The target was a DUF1722 domain-containing protein from Streptococcus, possibly a single domain of it.

Target sequence: MVEKSIKKQAEELWARYKYEVLSQSPKIYLEIRQYLKSDVVDLSEVHRLIEQARGMEENRQYVYTAMQHMWGYFKKVARPEEKRDFLFRLEQYAAGSVDKGTLIKALQDLLKHYPNTYLSNTSILKEDDE

Starting nanobody, numbered sequentially along the chain: DVQLQESGGGSVQAGGSLTLSCTASGLTGIPLSSGWYRQAPGKERELIATIYRLGTITYKDSVQGRFIITRDNTGDNTKSTVTLQMNRLKPEDTAVYYCNTNEPDTLKETWGQGTRVTVSS

Here is the predicted structure of the unmutated complex.
């Protein structure tokens, strides 16, 4: 058996939460990335930074950025109509016509049609009520 | 790397106008968004105007109708100038104004250094 180091556990925690953090705070996103460059890390510090970002008030600019980056996983496989629909929803979100949940739902639907192991495990898309 | 240069701050009497400019260089494409924030003494930084890549523009209610954000990109999209035309300025518009830019490919947010605007009665 191979013992999983604290660093490895922290990197796995980070991989799960990185897009949720990015959607709340690009500053904290970069802070965690820099922290994880160390050989020795404290798992509770990564948790603290994630929770700090999760407690922040919604910023439409940051949400828009994170959603577009997750959309990047689908750009090469999505049909033209799916691309048009997602980009339209992004602009609706920017204008205040739809909420963040609309974008999350759109990405979840894309993930059903075009499975991606990395995105299947990301926290921002896993808040499934069912 | 993206670098931002802000200019156009200064002092003006109430009712006057100022134009702020923010030039981003080193871009790899049209930013996902560019925004203007401001921070008055003793207050938190607040987002007041945003222009998104596909052209959507939003304003905070307190500046709607008085401030105009525009964007001009070079043809190769390596530079972008975002301008905030501030009209009918009020003393409550006094703040340090910051621009920011969110790049499409790097997950990188870049901030300007801030430019001071003072509006006297």
């Amino acid at each position: 058996m191979v013992e999983k180091s604290i660093k490895k556990q922290a990197e796995e925690l980070w991989a799960r939460y990185k897009y949720e953090v990015l959607s709340q705070s690009p500053k904290i996103y970069l802070e965690i990335r820099q922290y994880l460059k160390s050989d020795v890390v404290d798992l509770s510090e990564v948790h603290r930074l994630i929770e700090q970002a999760r407690g922040m008030e919604e910023n439409r600019q940051y949400v828009y950025t994170a959603m577009q980056h997750m959309w990047g996983y689908f750009k090469k496989v999505a049909r033209p109509e799916e691309k048009r629909d997602f980009l339209f929803r992004l602009e609706q979100y920017a204008a205040g016509s739809v909420d963040k949940g609309t974008l999350i739902k759109a990405l979840q639907d894309l993930l059903k049609h075009y499975p991606n192991t990395y995105l299947s495990n990301t926290s921002i898309l896993k808040e499934d009520d069912e | 790397d993206v670098q931002l240069q802000e200019s156009g701050g200064g002092s003006v009497q109430a009712g006057g106008s100022l134009t702020l400019s923010c030039t981003a260089s080193g871009l790899t494409g049209i930013p996902l968004s560019s925004g203007w924030y401001r921070q008055a003494p003793g207050k938190e930084r607040e987002l007041i105007a945003t222009i998104y890549r596909l052209g959507t523009i939003t304003y905070k209610d307190s500046v709607q109708g008085r401030f105009i954000i525009t964007r001009d990109n070079t043809g190769d999209n390596t530079k972008s100038t975002v301008t905030l035309q501030m009209n009918r300025l009020k003393p409550e518009d006094t703040a340090v104004y910051y621009c920011n830019t969110n790049e499409p490919d790097t997950l990188k947010e870049t901030w300007g250094q801030g430019t001071r605007v003072t509006v006297s009665s």

Nothing here rests on a binding measurement; every structure and every effect is a computed prediction.

Round 1 made Y52Q+T56E in the binder's CDR2. The starting design could not be placed reliably on the target, so neither old residue had known partners. Basically, the pair pushed predicted binding downward. The variant had no dependable placement either, leaving no contacts to explain the loss of the aromatic ring and addition of a negative charge. The start remained the incumbent.

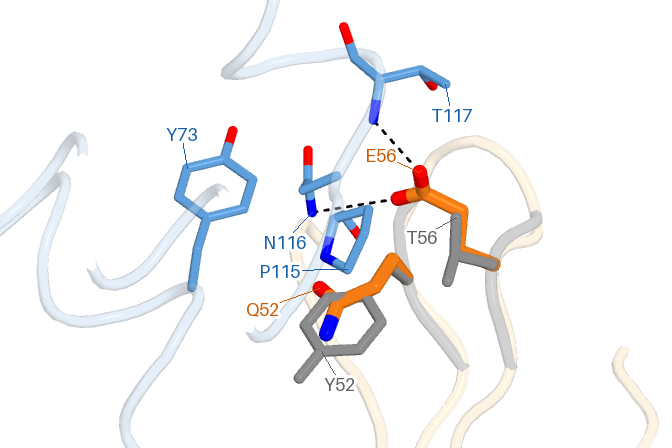
Y52Q+T56E near target Y73, P115, N116 and T117, with the old binder laid onto the new pose, old side chains in gray, new ones in orange and target residues in blue. Dashes in these pictures mark polar contacts in a single prediction; a bond that most other predictions lack is treated as absent in the text.

Round 2 tried Y52I alone, swapping the same unplaced tyrosine for a branched aliphatic residue. If tested, Y52I would be expected to come out behind the incumbent. Its position on the target stayed uncertain. With both a polar and a greasy replacement faring poorly, the ring itself may have mattered, though no contacts could confirm this.

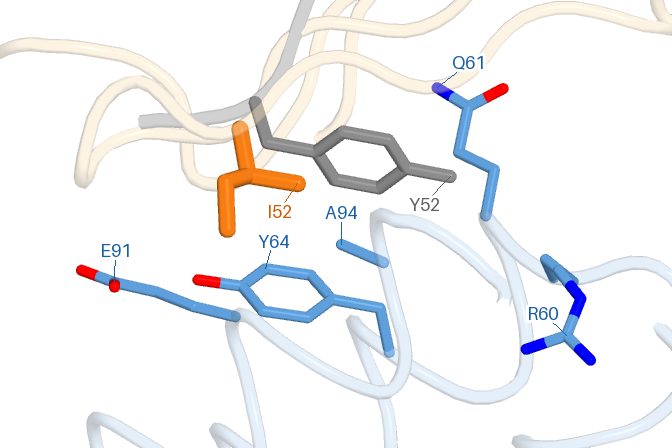
Y52I with target R60, Q61, Y64, E91 and A94.

Round 3 combined R53Y+T56I+T58D, again at CDR2 residues with no established partners. Computed affinity following these mutations turned out lower. No trustworthy binding mode emerged, so the drop had no structural explanation and could not be assigned to any one change.

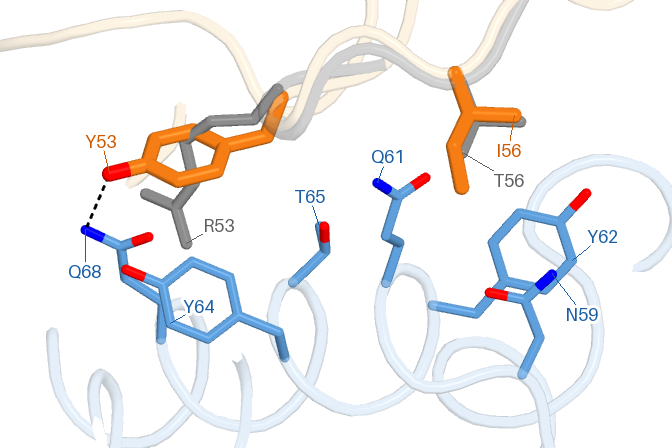
R53Y and T56I near target Q61, Y62, Y64, T65 and Q68, with the old binder laid onto the new pose.

Round 4 moved to CDR1 with L32Y, replacing a leucine whose contacts were likewise unknown. Predicted affinity for the L32Y variant went up sharply. The nanobody now settled into a credible pose, with Y32 lying against target Y64, T65 and Q68. A broad ring with a polar tip probably suited this partly aromatic, partly polar helix surface better than leucine did. L32Y was carried forward in the new incumbent.

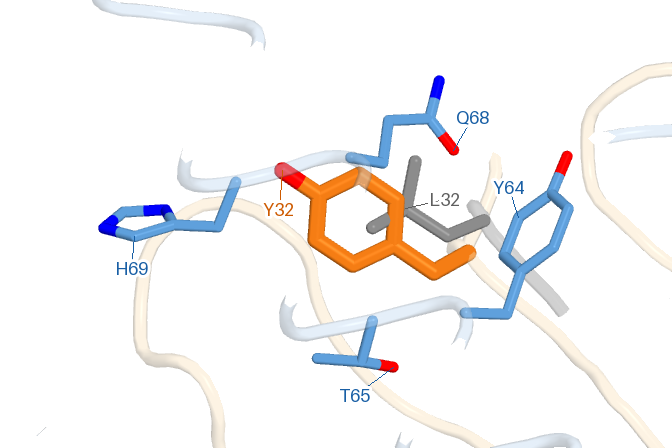
L32Y with target Y64, T65, Q68 and H69.

Round 5 introduced G55P in CDR2, where the glycine had only grazed target E91. Relative to the incumbent, modelled binding deteriorated badly, and the pose was no longer reliable. Glycine permits backbone angles that proline cannot adopt, so the likely cause was a distorted loop more than the loss of such a faint contact.

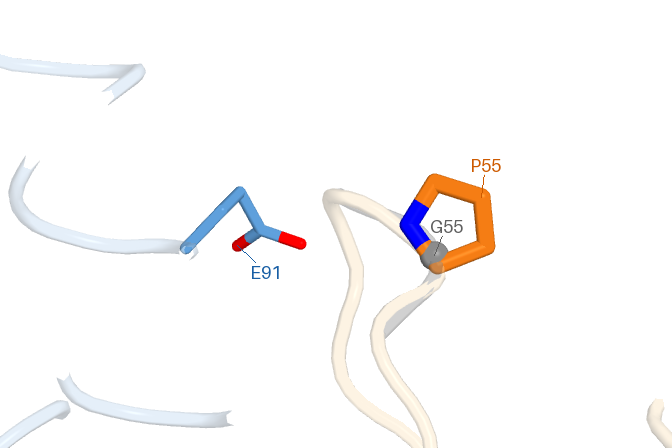
G55P beside target E91, with the variant laid onto the earlier design's pose.

Round 6 made Y32L+G35V+T106E. Y32 had rested on target Y64, T65 and Q68, while G35 in CDR1 had brushed target Q61 and T106 in CDR3 had brushed target L30 and R33. Basically, the set pushed predicted binding far downward. The complex lost its defined arrangement. Undoing the tyrosine that had first established a pose was a plausible cause, although the other mutations could have contributed.

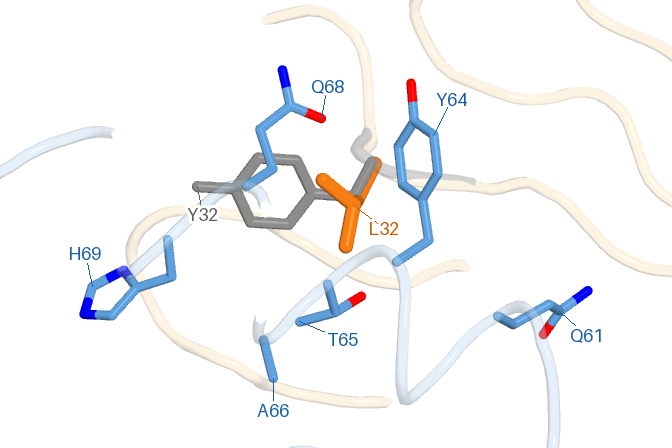
Y32L near target Y64, T65, Q68 and H69, with the variant laid onto the earlier design's pose.

Round 7 tried Y52F+L54G in CDR2. Y52 had sat against target R60, Q61, Y64 and A94, and L54 against target L87 and E91. If tested, this pair would be expected to come out ahead of the incumbent. F52 kept the same partners without the hydroxyl, while G54 gave up the leucine's packing and made a backbone hydrogen bond to target Y64. Around target Q61, binder S33 gained a hydrogen bond, binder T50 and N102 lost theirs, and binder L47 lost its packing. Removing the leucine may have let the loop settle closer to Y64, but neither mutation was isolated. Both joined the incumbent.

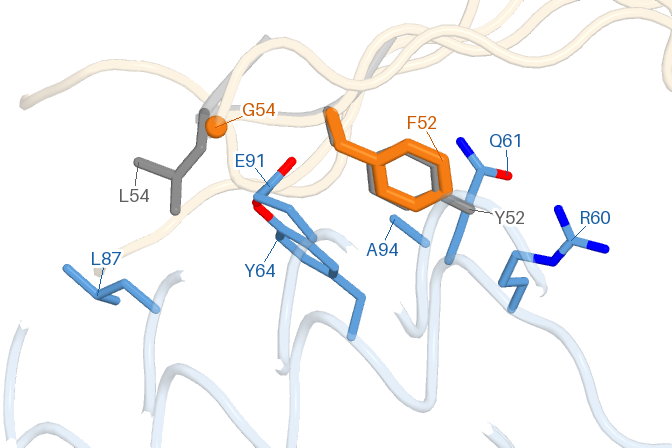
Y52F+L54G with target R60, Q61, Y64, L87, E91 and A94.

Round 8 placed G35K in CDR1, at the glycine that lightly touched target Q61. Computed affinity following G35K turned out much lower, and the binder could no longer be positioned with confidence. There was probably too little room for a long, charged side chain so near Q61. The valine in round 6 was consistent with a tight space, though it had come with other changes.

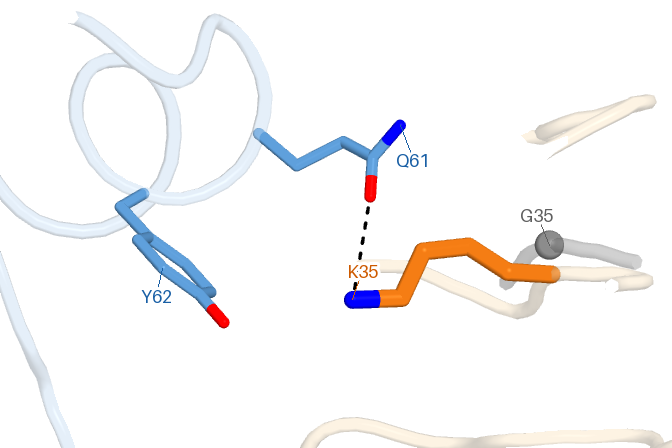
G35K with target Q61 and Y62.

Round 9 paired T56Q+T58V in CDR2. T56 had hydrogen-bonded to target E91 through both its backbone and its side chain, and had nestled against target A94 and A95. T58 had only skimmed target R60, A94 and A95. Predicted affinity for this variant went down steeply, and no reliable pose remained. The longer glutamine may have been unable to reproduce the threonine's close fit, but the round did not separate the two mutations.

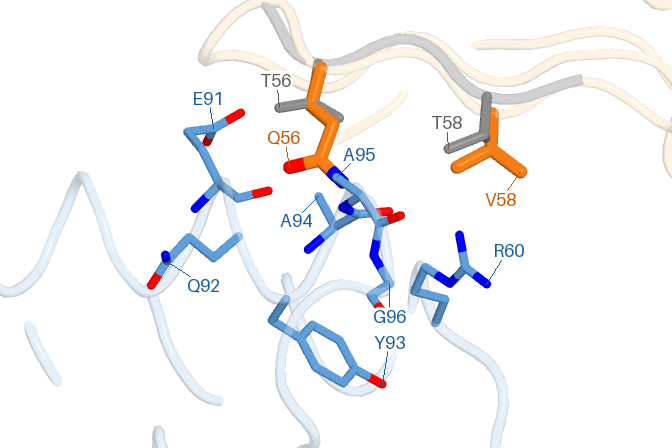
T56Q+T58V near target R60, E91, A94 and A95, with the variant laid onto the earlier design's pose.

Round 10 changed that same threonine, the partner of target E91, A94 and A95, with T56N alone. Against the incumbent, modelled binding deteriorated severely. Yet N56 still lay against both alanines and hydrogen-bonded to E91, now including that residue's backbone, and binder Y37 gained a hydrogen bond to target N59. The bond from the binder's own backbone at position 56 was gone, but the contacts hardly explained so large a drop. Threonine's compact, branched shape may have held the loop in a way that asparagine could not.

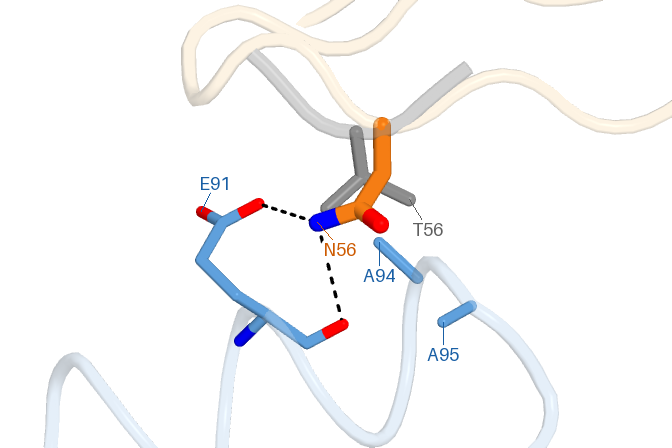
T56N with target E91, A94 and A95.

Round 11 made Y32E+R53S+G54A. Y32 had covered target Y64, T65 and Q68, R53 had made slight contact with target Y64 and Q68, and the backbone of G54 had bonded to target Y64. Basically, these mutations pushed predicted binding a long way downward. The pose became uncertain. All of them altered residues facing Y64, so stripping the ring from position 32 and adding a methyl at 54 were both plausible causes.

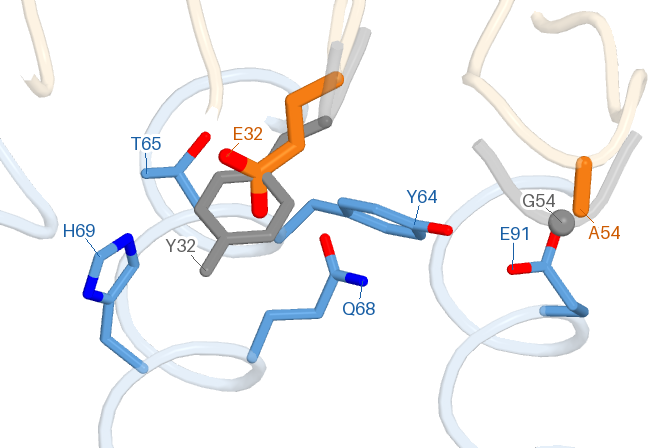
Y32E and G54A with target Y64, T65, Q68, H69 and E91.

Round 12 reversed a charge in CDR3 with E109K. The glutamate had hydrogen-bonded to target Y62 and leaned against it. If tested, E109K would be expected to come out far behind the incumbent. No convincing complex was obtained. A carboxylate can accept a hydrogen bond from a tyrosine hydroxyl and a charged lysine cannot, so the mutation probably removed an important anchor for CDR3.

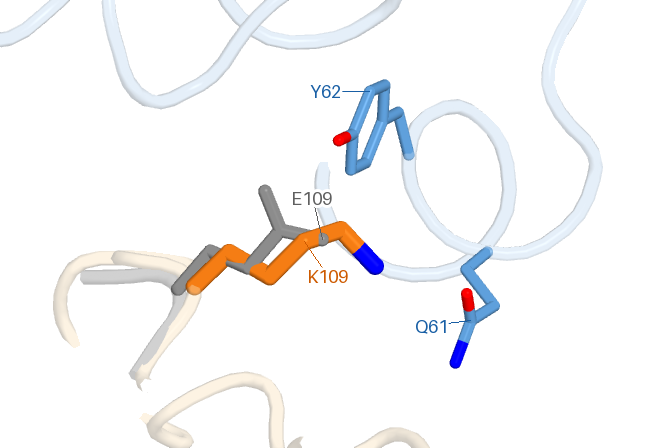
E109K near target Q61 and Y62, with the variant laid onto the earlier design's pose.

Round 13 spread S34A+G54R+T106L across the three loops. S34 had been in marginal contact with target Q61 and T106 with target L30, while G54 had its backbone bond to target Y64. Computed affinity following this set turned out far lower. A34 and L106 remained peripheral, and R54 traded the Y64 bond for packing against target L87 and E91, as the original leucine had packed. Binder T56 lost its backbone bond to target E91, and binder S33 and F52 lost their hydrogen bond and packing, respectively, with target Q61. New contacts from binder Y37, T50 and T58 did not compensate. A bulky residue at 54 may have displaced CDR2, though it was not tested alone.

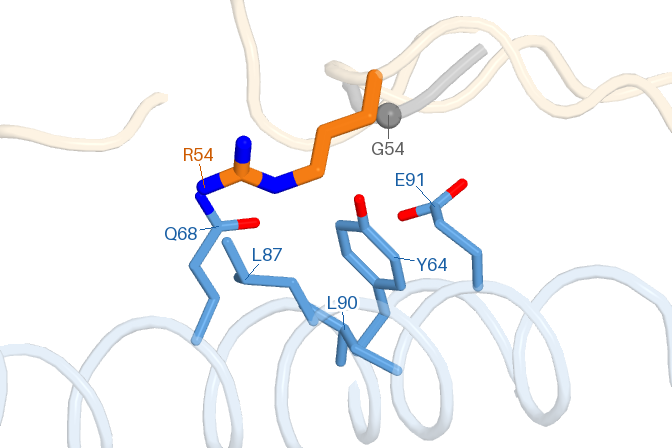
G54R with target Y64, Q68, L87, L90 and E91.

Round 14 tried N102Y in CDR3, where the asparagine had loosely bordered target P26, Q61, Y62 and T65. Predicted affinity for the N102Y variant went down. The new ring did press against target P26, Y62 and T65, but binder Y32 came away from target Y64. Filling this space apparently disturbed a more valuable contact nearby.

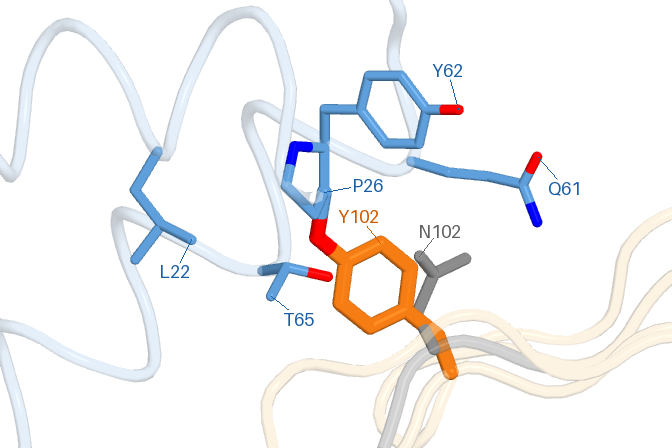
N102Y with target L22, P26, Q61, Y62 and T65.

Round 15 combined F52Y+G54R+P104I. F52 had lain against target R60, Q61, Y64 and A94, G54 had bonded to target Y64, and P104 in CDR3 had just reached target H69. Compared with the incumbent, modelled binding deteriorated. Y52 retained only Y64 and A94, R54 again turned to target L87 and E91, and I104 found no steady partner. Binder Y37, L47 and T58 picked up contacts, but binder T56 again lost its backbone bond to target E91. That loss in both G54R variants suggested that arginine shifted the loop, without proving it responsible for the decline.

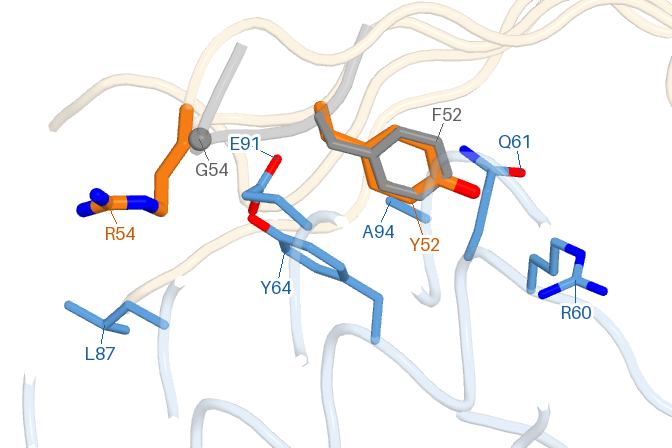
F52Y and G54R with target R60, Q61, Y64, L87, E91 and A94.

Round 16 made S33F+T58V+K108E. S33 in CDR1 had touched and hydrogen-bonded to target Q61, T58 in CDR2 had skirted target R60, A94 and A95, and K108 in CDR3 had rested on target L30. Basically, the combination pushed predicted binding upward. F33 gave up the hydrogen bond but spread across target Q61 and Y62, while V58 and E108 kept their predecessors' contacts. Binder T50 regained its hydrogen bond to Q61, and binder R53 now packed against target Y64. The added aromatic surface was a plausible source of the gain, although no mutation was isolated. The presence of V58 here also pointed to T56Q as the likelier problem in round 9. All three mutations were kept.

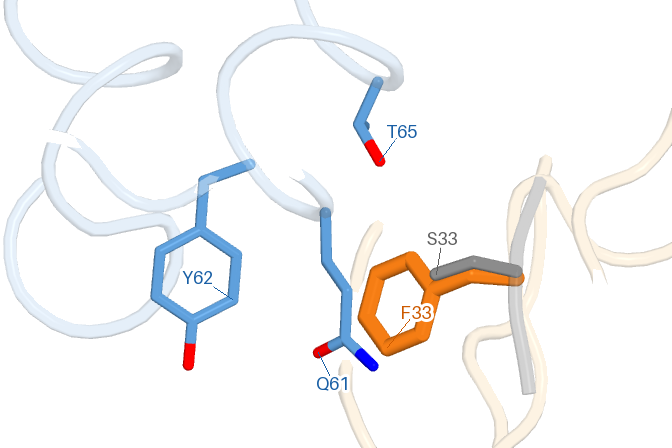
S33F with target Q61, Y62 and T65.

The best design overall came from round 16 and carried L32Y+S33F+Y52F+L54G+T58V+K108E. It had a confidently modelled interface and was predicted to bind far better than the start.

Final sequence: DVQLQESGGGSVQAGGSLTLSCTASGLTGIPYFSGWYRQAPGKERELIATIFRGGTIVYKDSVQGRFIITRDNTGDNTKSTVTLQMNRLKPEDTAVYYCNTNEPDTLEETWGQGTRVTVSS

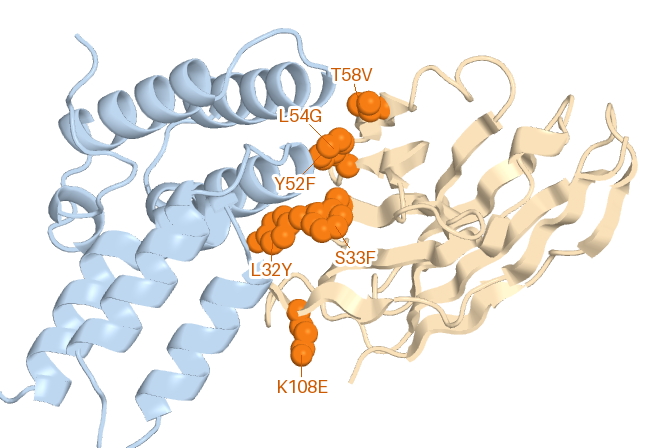
The whole final complex, with the target in pale blue, the binder in pale orange and the side chains that differ from the start as orange spheres.

The predictions favored a binder that covered the target's helical stretch from R60 to Q68 with aromatic rings. Tyrosine at binder position 32, against target Y64, T65 and Q68, had the clearest support. Phenylalanines at 33 and 52 extended that cover over target R60, Q61, Y62 and A94, though each arrived with other mutations. Polar partners completed the site: binder Y37 in the framework and T50 bonded to target Q61, and an acidic residue at binder 109 bonded to target Y62. At the edge, binder L107 met target L22 and Y29, and binder E108 met target L30.

In CDR2, the predictions favored glycines at 54 and 55, with the backbone of 54 reaching target Y64, and threonine at 56 to hold target E91, A94 and A95. They weighed against losing the ring at 32 or 52, lysine at 35 or 109, proline at 55, an amide side chain at 56, tyrosine at 102 and, less certainly, any side chain at 54. Added bulk was not favored where it came at the expense of the existing hold on target Y64 and E91.